# Substitutions in a nanobody against fungal non-histone chromosomal protein 6

Target, non-histone chromosomal protein 6: MPKEESAPRARRTRAPTKGRKKDPNAPKRPMTAYMYYANEKREPTKTEFPDLGFGDVHKKIGERWKALSADDKKPYEEKAAADKKRYEDAKAAYKAEA

Starting nanobody, numbered sequentially along the chain: EVQLVESGGGLVEAGGSLRLSCVASGLDFDEYSMAWFRQVPGQEREFVSHIDVEDGSTYYADSVKGRFTISRDNAKNAMYLQMNELKPDDTAVYYCAATELYNIIPILESFYLFWGQGTQVTVSS

Backbone model:
């Protein structure tokens, strides 16, 4: 089916308007501590277990995260806190421009 | 107050189909990745499927891959699970769950912040 008219209006039930998902000025979502950990561990874990499928790699990373001590999680939590501040500042600036 | 409300459960014969729905309120739905878990009494919750908030990618546990389909409709604040070719082993309470994590697949239940009350699915042989 051909696409209908141009993108729906922005207020249209907060539909994930296609342009909204691609608004270059919208702030990027904040990363959590686990996301920093998972991004760091993805390639090493694939190398360590080359026969694991995509989902099993993610499961292994998640299990290892849960087994980390609070001290070992702390560097990732610090990164997440800094990114949350970045996001909140950017979001305030973005709303002021609107 | 955040609420996730599942519906669509019931009794179905093996080989049949059901479609579960999860409707969210009290949260900004398009900021959350969503998942389905299921639980048999006396067991821990088992991951079933996940749909990512950022790119809409989907992931399925091996036991349901090819039979179940997760989808979401942000305009309706809703997530769905189409369950085909149901087996007695699919009998469980099904829960929807929400997480802020994106571009990753959080398999463990501890990664999910909000949970629904559950809907019973019973598959008879």

The structures and outcomes described here were computed with a structural model and have not been verified by measurement.

## Aspartate in place of Glu54, leucine in place of Phe111

In the starting nanobody, Glu54 of CDR2 formed a salt bridge with target Arg29, while Phe111 of CDR3 lay against target Tyr34, Gly62 and Trp65. For this mutant, the predicted affinity improved, and it became the baseline. Asp54 kept the salt bridge, and Leu111 touched only Tyr34. The loss of contacts did not explain the gain, and neither substitution could be credited alone.

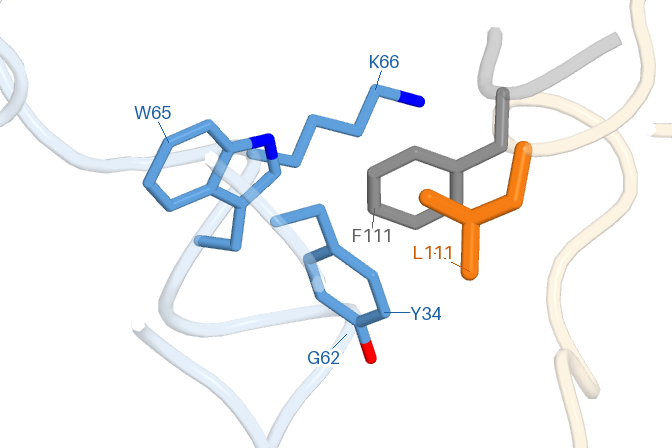
Leucine (orange) in place of Phe111 (gray), with target Tyr34, Gly62, Trp65 and Lys66 (blue). In every panel, a dashed line is a polar contact in that particular model; only those that persist from model to model count as bonds in the text.

## Glutamate in place of Asp54, tyrosine in place of Leu108

The binder's Asp54 paired with target Arg29, and Leu108 in CDR3 rested on helical target residues Lys59, Gly62 and Glu63. With both substitutions installed, the nanobody was predicted to be a far inferior binder and could not be placed reliably. Glu54 had worked in the starting design, so suspicion fell on tyrosine, whose ring may have been too bulky for the close approach that a glycine allows.

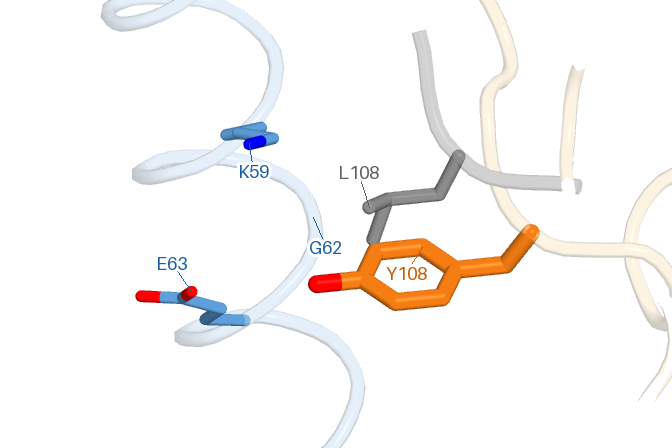
Tyrosine in place of Leu108, with target Lys59, Gly62 and Glu63.

## Alanine in place of Ile107, phenylalanine in place of Leu111

Within CDR3, Ile107 covered target His58 and Lys59, and Leu111 met target Tyr34. The mutant's modelled binding fell far below the baseline's, and no dependable arrangement emerged. Because the starting design had accommodated Phe111, the likelier cause was alanine, too short to shield the histidine ring and the lysine's hydrocarbon stem.

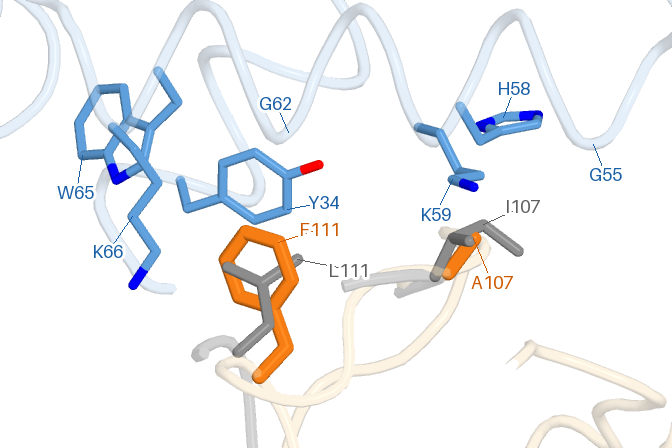
Alanine in place of Ile107 and phenylalanine in place of Leu111, with target Tyr34, His58, Lys59 and Trp65.

## Phenylalanine in place of Asp54, arginine in place of Ile107

The binder's Asp54 offered a countercharge to target Arg29, while Ile107 made nonpolar contact with target His58 and Lys59. These substitutions greatly hindered predicted binding and left the binder's position uncertain. Phenylalanine could not form the salt bridge, and arginine would bring positive charge toward a lysine. Either might have been responsible.

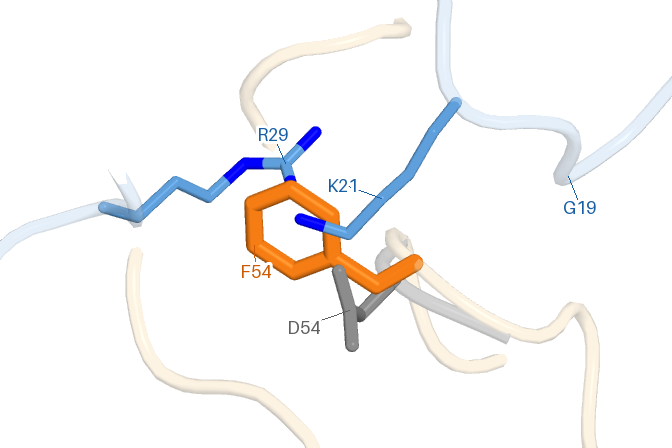
Phenylalanine in place of Asp54, superimposed on the baseline pose, with target Gly19, Lys21 and Arg29.

## Isoleucine in place of Tyr59, threonine in place of Glu100

Tyr59 of CDR2 lay against target Phe54 and Gly55, forming a hydrogen bond to the glycine's backbone. Glu100 of CDR3 only grazed target Thr32. The computed affinity declined for this mutant. Ile59 made no lasting contact, and Thr100 remained peripheral. As the binder shifted, its Ile107 gained target Gly55 but its Ile104 lost target Ala38. Losing tyrosine's reach and hydroxyl group plausibly contributed.

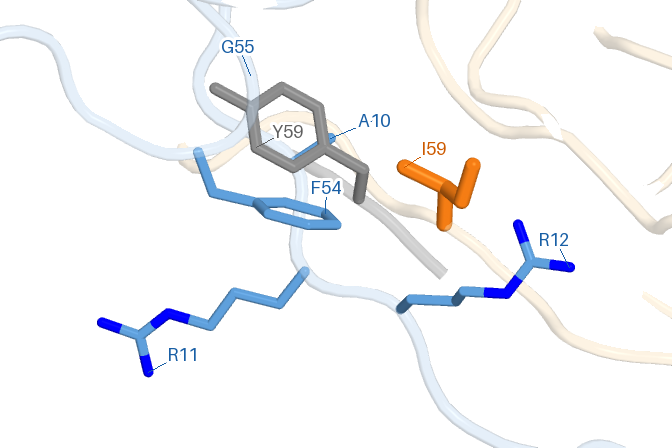
Isoleucine in place of Tyr59, with target Ala10, Arg11, Arg12, Phe54 and Gly55.

## Glutamate in place of Leu108, alanine in place of Ser110

The binder's Leu108 sat on target Lys59, Gly62 and Glu63, and nearby Ser110 brushed target Lys66. With this pair installed, the model indicated an inferior binder. The pose moved, and Ala110 had no consistent partner. Glu108 still touched Gly62 but stood close to Glu63, suggesting that repulsion between carboxylates had replaced favorable nonpolar packing.

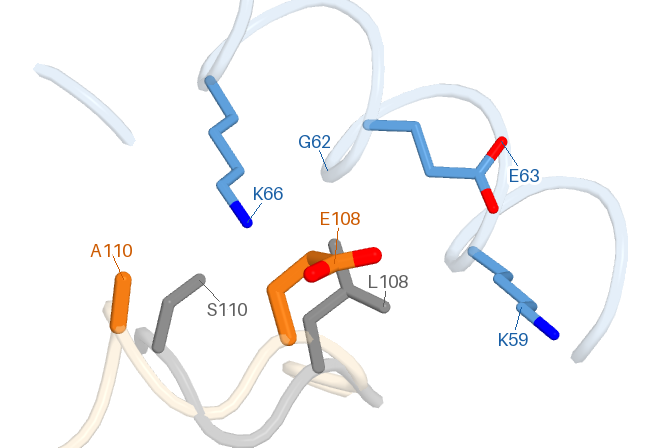
Glutamate in place of Leu108 and alanine in place of Ser110, with target Lys59, Gly62, Glu63 and Lys66.

## Phenylalanine in place of Leu108, glycine in place of Ser110

These substitutions altered the same CDR3 contacts, Leu108 on the target helix around Gly62 and Ser110 at the edge of target Lys66. The mutant was predicted to underperform the baseline by a wide margin, with no trustworthy pose. Like tyrosine, phenylalanine may have fitted poorly against the helix, although glycine could also have loosened the loop.

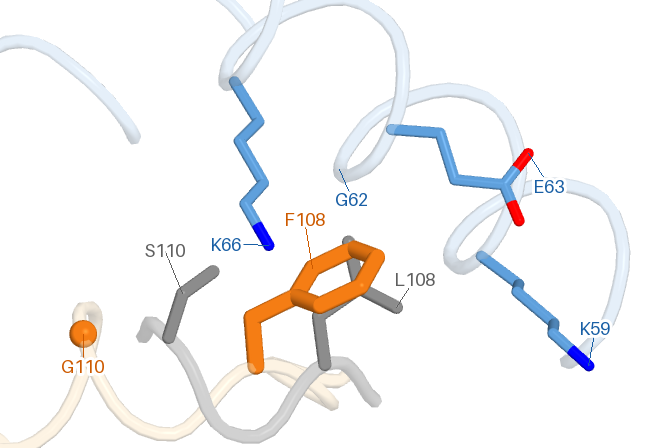
Phenylalanine in place of Leu108 and glycine in place of Ser110, with target Lys59, Gly62, Glu63 and Lys66.

## Arginine in place of Tyr102, glutamate in place of Ser110

Tyr102 of CDR3 contacted target Arg29 and Met35 and formed a hydrogen bond to the Arg29 backbone, whereas Ser110 scarcely reached target Lys66. The substitutions severely hindered modelled binding, and the complex was poorly defined. Arginine probably sacrificed the ring's packing while putting like charges together. Any attraction between Glu110 and Lys66 was apparently insufficient.

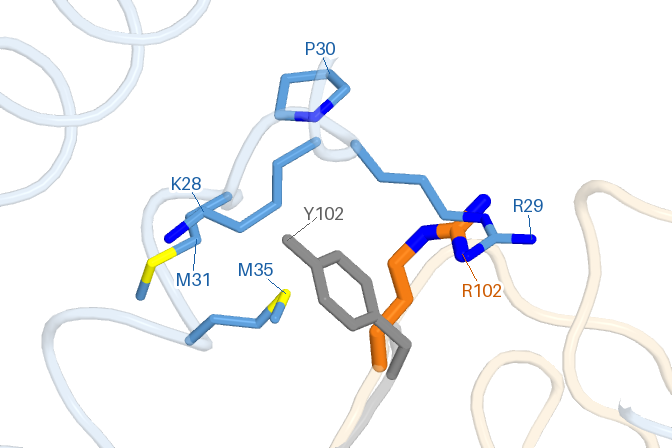
Arginine in place of Tyr102, superimposed on the baseline pose, with target Arg29, Pro30, Met31 and Met35.

## Glutamate in place of Asp54, valine in place of Leu101

The binder's Asp54 was bridged to target Arg29, and Leu101 of CDR3 contacted target Thr32, Tyr34 and Met35. The predicted affinity rose, and this mutant became the baseline. Glu54 preserved the salt bridge, and Val101 retained Tyr34 and Met35. The binder shifted, and its Tyr59 lost the hydrogen bond to target Gly55. The smaller valine may have seated the loop better, but the contacts alone did not account for the gain.

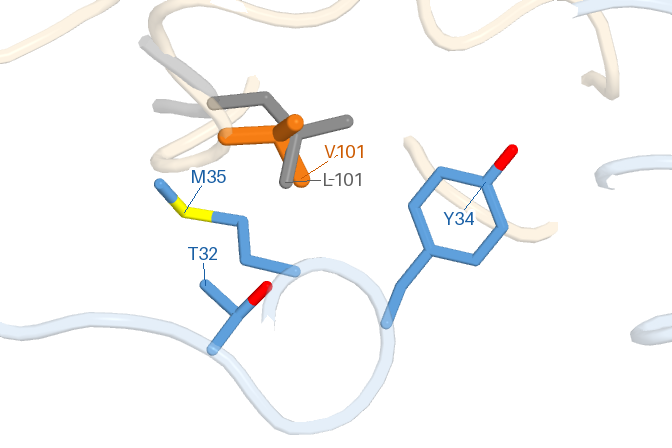
Valine in place of Leu101, with target Thr32, Tyr34 and Met35.

## Leucine in place of Asp30, aspartate in place of Tyr102

Asp30 of CDR1 and Tyr102 of CDR3 each made a backbone hydrogen bond with target Arg29, and the tyrosine also lay against Arg29 and Met35. With both replaced, the nanobody was expected to be a much poorer binder, and its placement was unresolved. Aspartate, though complementary to arginine in charge, probably lacked the ring's reach and nonpolar surface. Leu30 also removed an acid from this basic neighborhood.

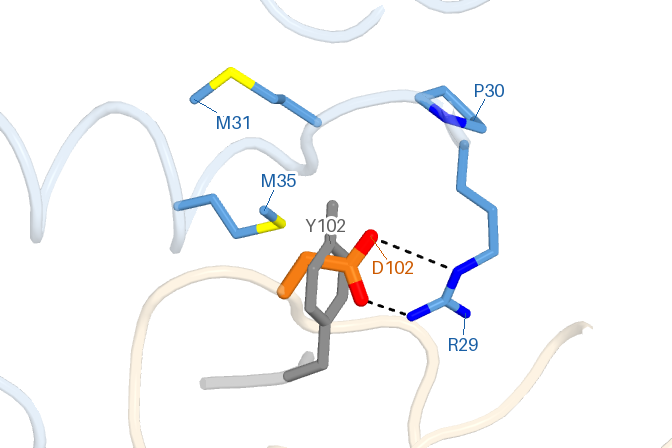
Aspartate in place of Tyr102, with target Arg29, Pro30, Met31 and Met35.

## Serine in place of Leu108, phenylalanine in place of Leu111

In the baseline, Leu108 touched target Gly62, Glu63 and Lys66, and Leu111 touched target Tyr34. The mutant's computed binding lagged far behind, without a credible pose. Small, polar serine probably left the helix uncovered. Phe111 had been compatible with the starting design, though it may have suited this background less well.

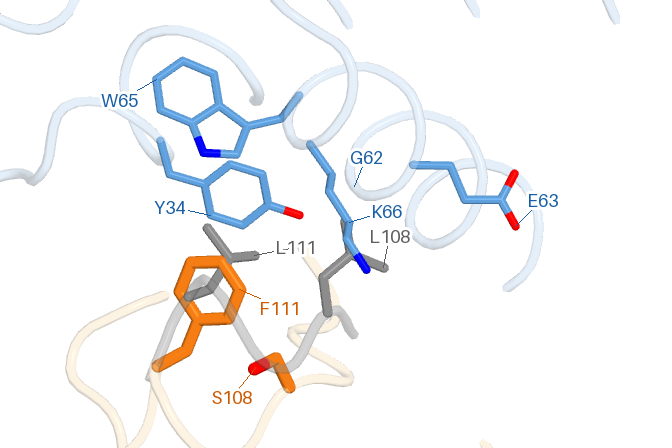
Serine in place of Leu108 and phenylalanine in place of Leu111, with target Tyr34, Gly62, Glu63, Trp65 and Lys66.

## Lysine in place of Glu100, leucine in place of Ile105

In CDR3, Glu100 made glancing contact with target Thr32 and Met35, while Ile105 rested against the rings of target Phe54 and His58. These substitutions greatly helped predicted binding and were carried into the baseline. The pose shifted, yet both new residues kept their predecessors' partners, so the contacts offered no explanation. Leucine's different branching may have fitted the rings better, or the charge reversal may have altered the loop's conformation.

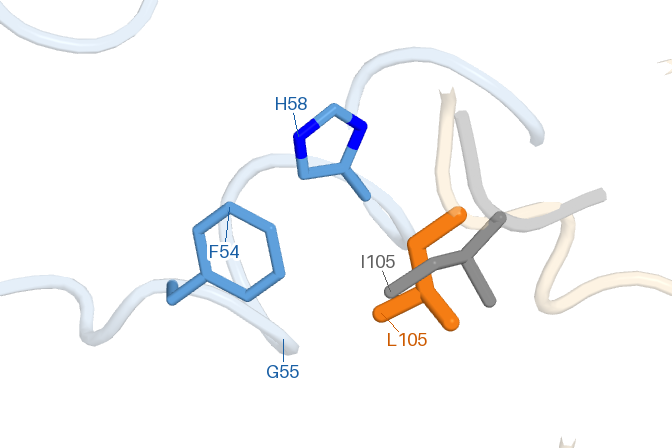
Leucine in place of Ile105, with target Phe54, Gly55 and His58.

## Threonine in place of Asp28, methionine in place of Leu108

Asp28 of CDR1 had no regular partner on the target, and Leu108 lay on target Gly62 and Glu63. The modelled affinity held roughly steady, and the baseline was retained. Thr28 likewise stayed free, and Met108 kept both contacts, although the binder moved and its Glu31 lost a salt bridge to target Arg29. Flexible, nonpolar methionine appeared to be a reasonable stand-in for leucine.

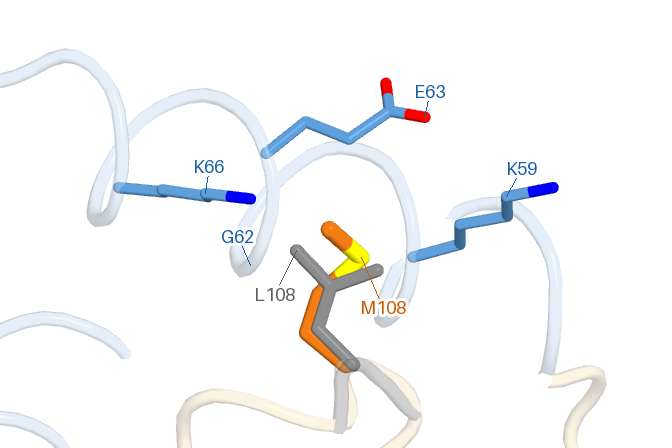
Methionine in place of Leu108, with target Lys59, Gly62, Glu63 and Lys66.

## Asparagine in place of Tyr102, histidine in place of Ile104

The binder's Tyr102 spanned target Arg29, Met31 and Met35 while keeping its backbone hydrogen bond, and Ile104 contacted target Met35 and Ala38. With these substitutions, the prediction was for a greatly inferior binder with no settled position. Both put more polar groups against a largely nonpolar patch, which probably weakened the packing around Met35.

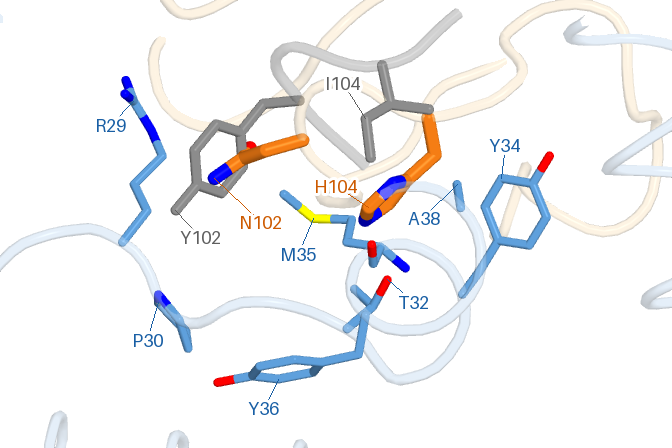
Asparagine in place of Tyr102 and histidine in place of Ile104, superimposed on the baseline pose, with target Arg29, Tyr34, Met35 and Ala38.

## Tyrosine in place of Val101, valine in place of Leu111

The binder's Val101 and Leu111 both met target Tyr34, and Val101 also touched Met35. The mutant fell well short of the baseline in predicted binding and could not be positioned with confidence. Tyrosine may have crowded a site that had accepted leucine and valine, while Val111 may have been too short to reach Tyr34.

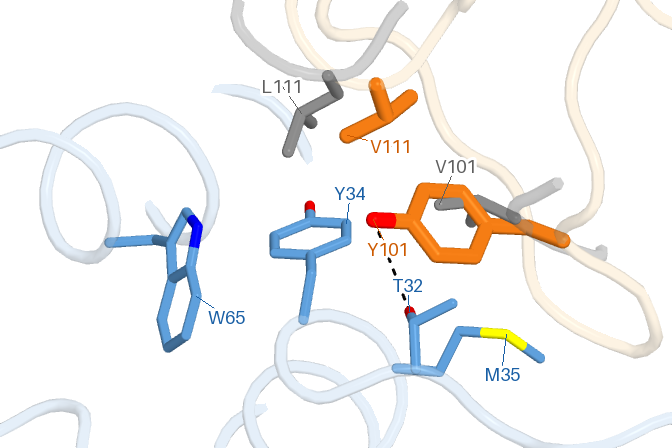
Tyrosine in place of Val101 and valine in place of Leu111, with target Thr32, Tyr34, Met35 and Trp65.

## Tyrosine in place of Glu54, glutamate in place of Tyr102

The binder's Glu54 held target Arg29 by a salt bridge, while Tyr102 bonded to that residue's backbone and covered Arg29, Met31 and Met35. Exchanging the two side chains strongly hindered computed binding, leaving no reliable complex. The acid and the ring were apparently not interchangeable, probably because one matched the arginine's charge and the other the adjoining nonpolar surface.

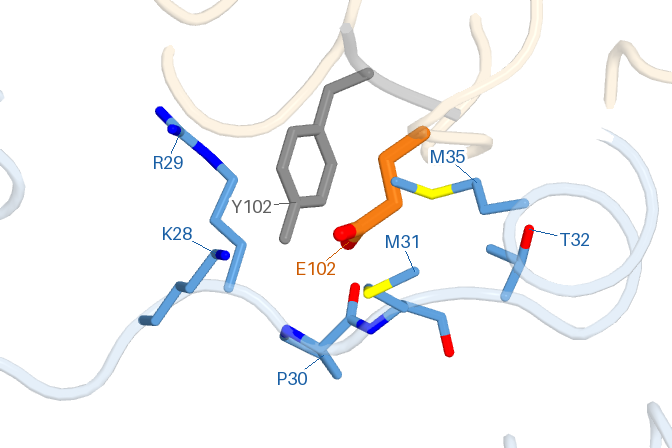
Glutamate in place of Tyr102, superimposed on the baseline pose, with target Arg29, Pro30, Met31 and Met35.

## The resulting design and what the predictions favored

The best design carried lysine in place of Glu100, valine in place of Leu101, leucine in place of Ile105 and leucine in place of Phe111, with position 54 returned to glutamate. It was predicted to bind far better than the starting nanobody, through a confidently modelled interface.

Final nanobody: EVQLVESGGGLVEAGGSLRLSCVASGLDFDEYSMAWFRQVPGQEREFVSHIDVEDGSTYYADSVKGRFTISRDNAKNAMYLQMNELKPDDTAVYYCAATKVYNILPILESLYLFWGQGTQVTVSS

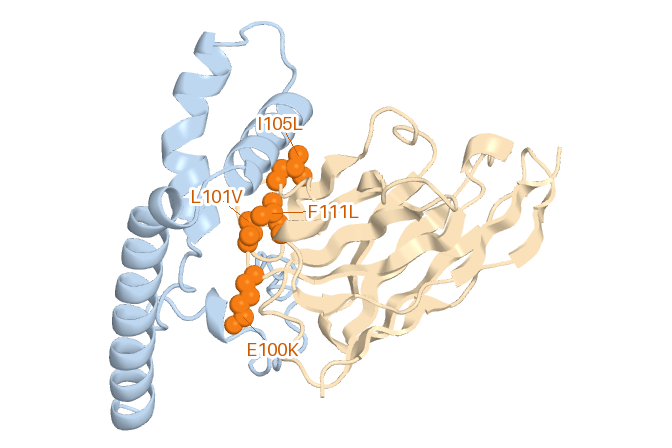
The final complex, with the target in pale blue, the binder in pale orange and side chains that differ from the start as orange spheres.

At the target loop bearing Arg29, the predictions favored acidic partners, namely the binder's Glu31 and either acid at position 54, supported by Val53 and a backbone hydrogen bond from Asp30. They also favored Tyr102, which linked this loop to target Met35. Every mutant lacking that tyrosine fared far worse, although each carried a second substitution.

Along the target helices, the predictions favored aliphatic side chains of moderate size. The binder's Val101 and Leu111 met Tyr34, Ile104 met Met35 and Ala38, Leu105 met Phe54 and His58, Ile107 met His58 and Lys59, and leucine or methionine at 108 met Gly62 and Glu63. The binder's Tyr59 added an aromatic contact with target Phe54 and Gly55.

With the caution that all substitutions were made in pairs, the predictions argued against aromatic residues at binder positions 54, 101 and 108, an acid facing target Glu63, added positive charge beside target Arg29 or Lys59, and very small or polar replacements at positions 104, 107 and 108.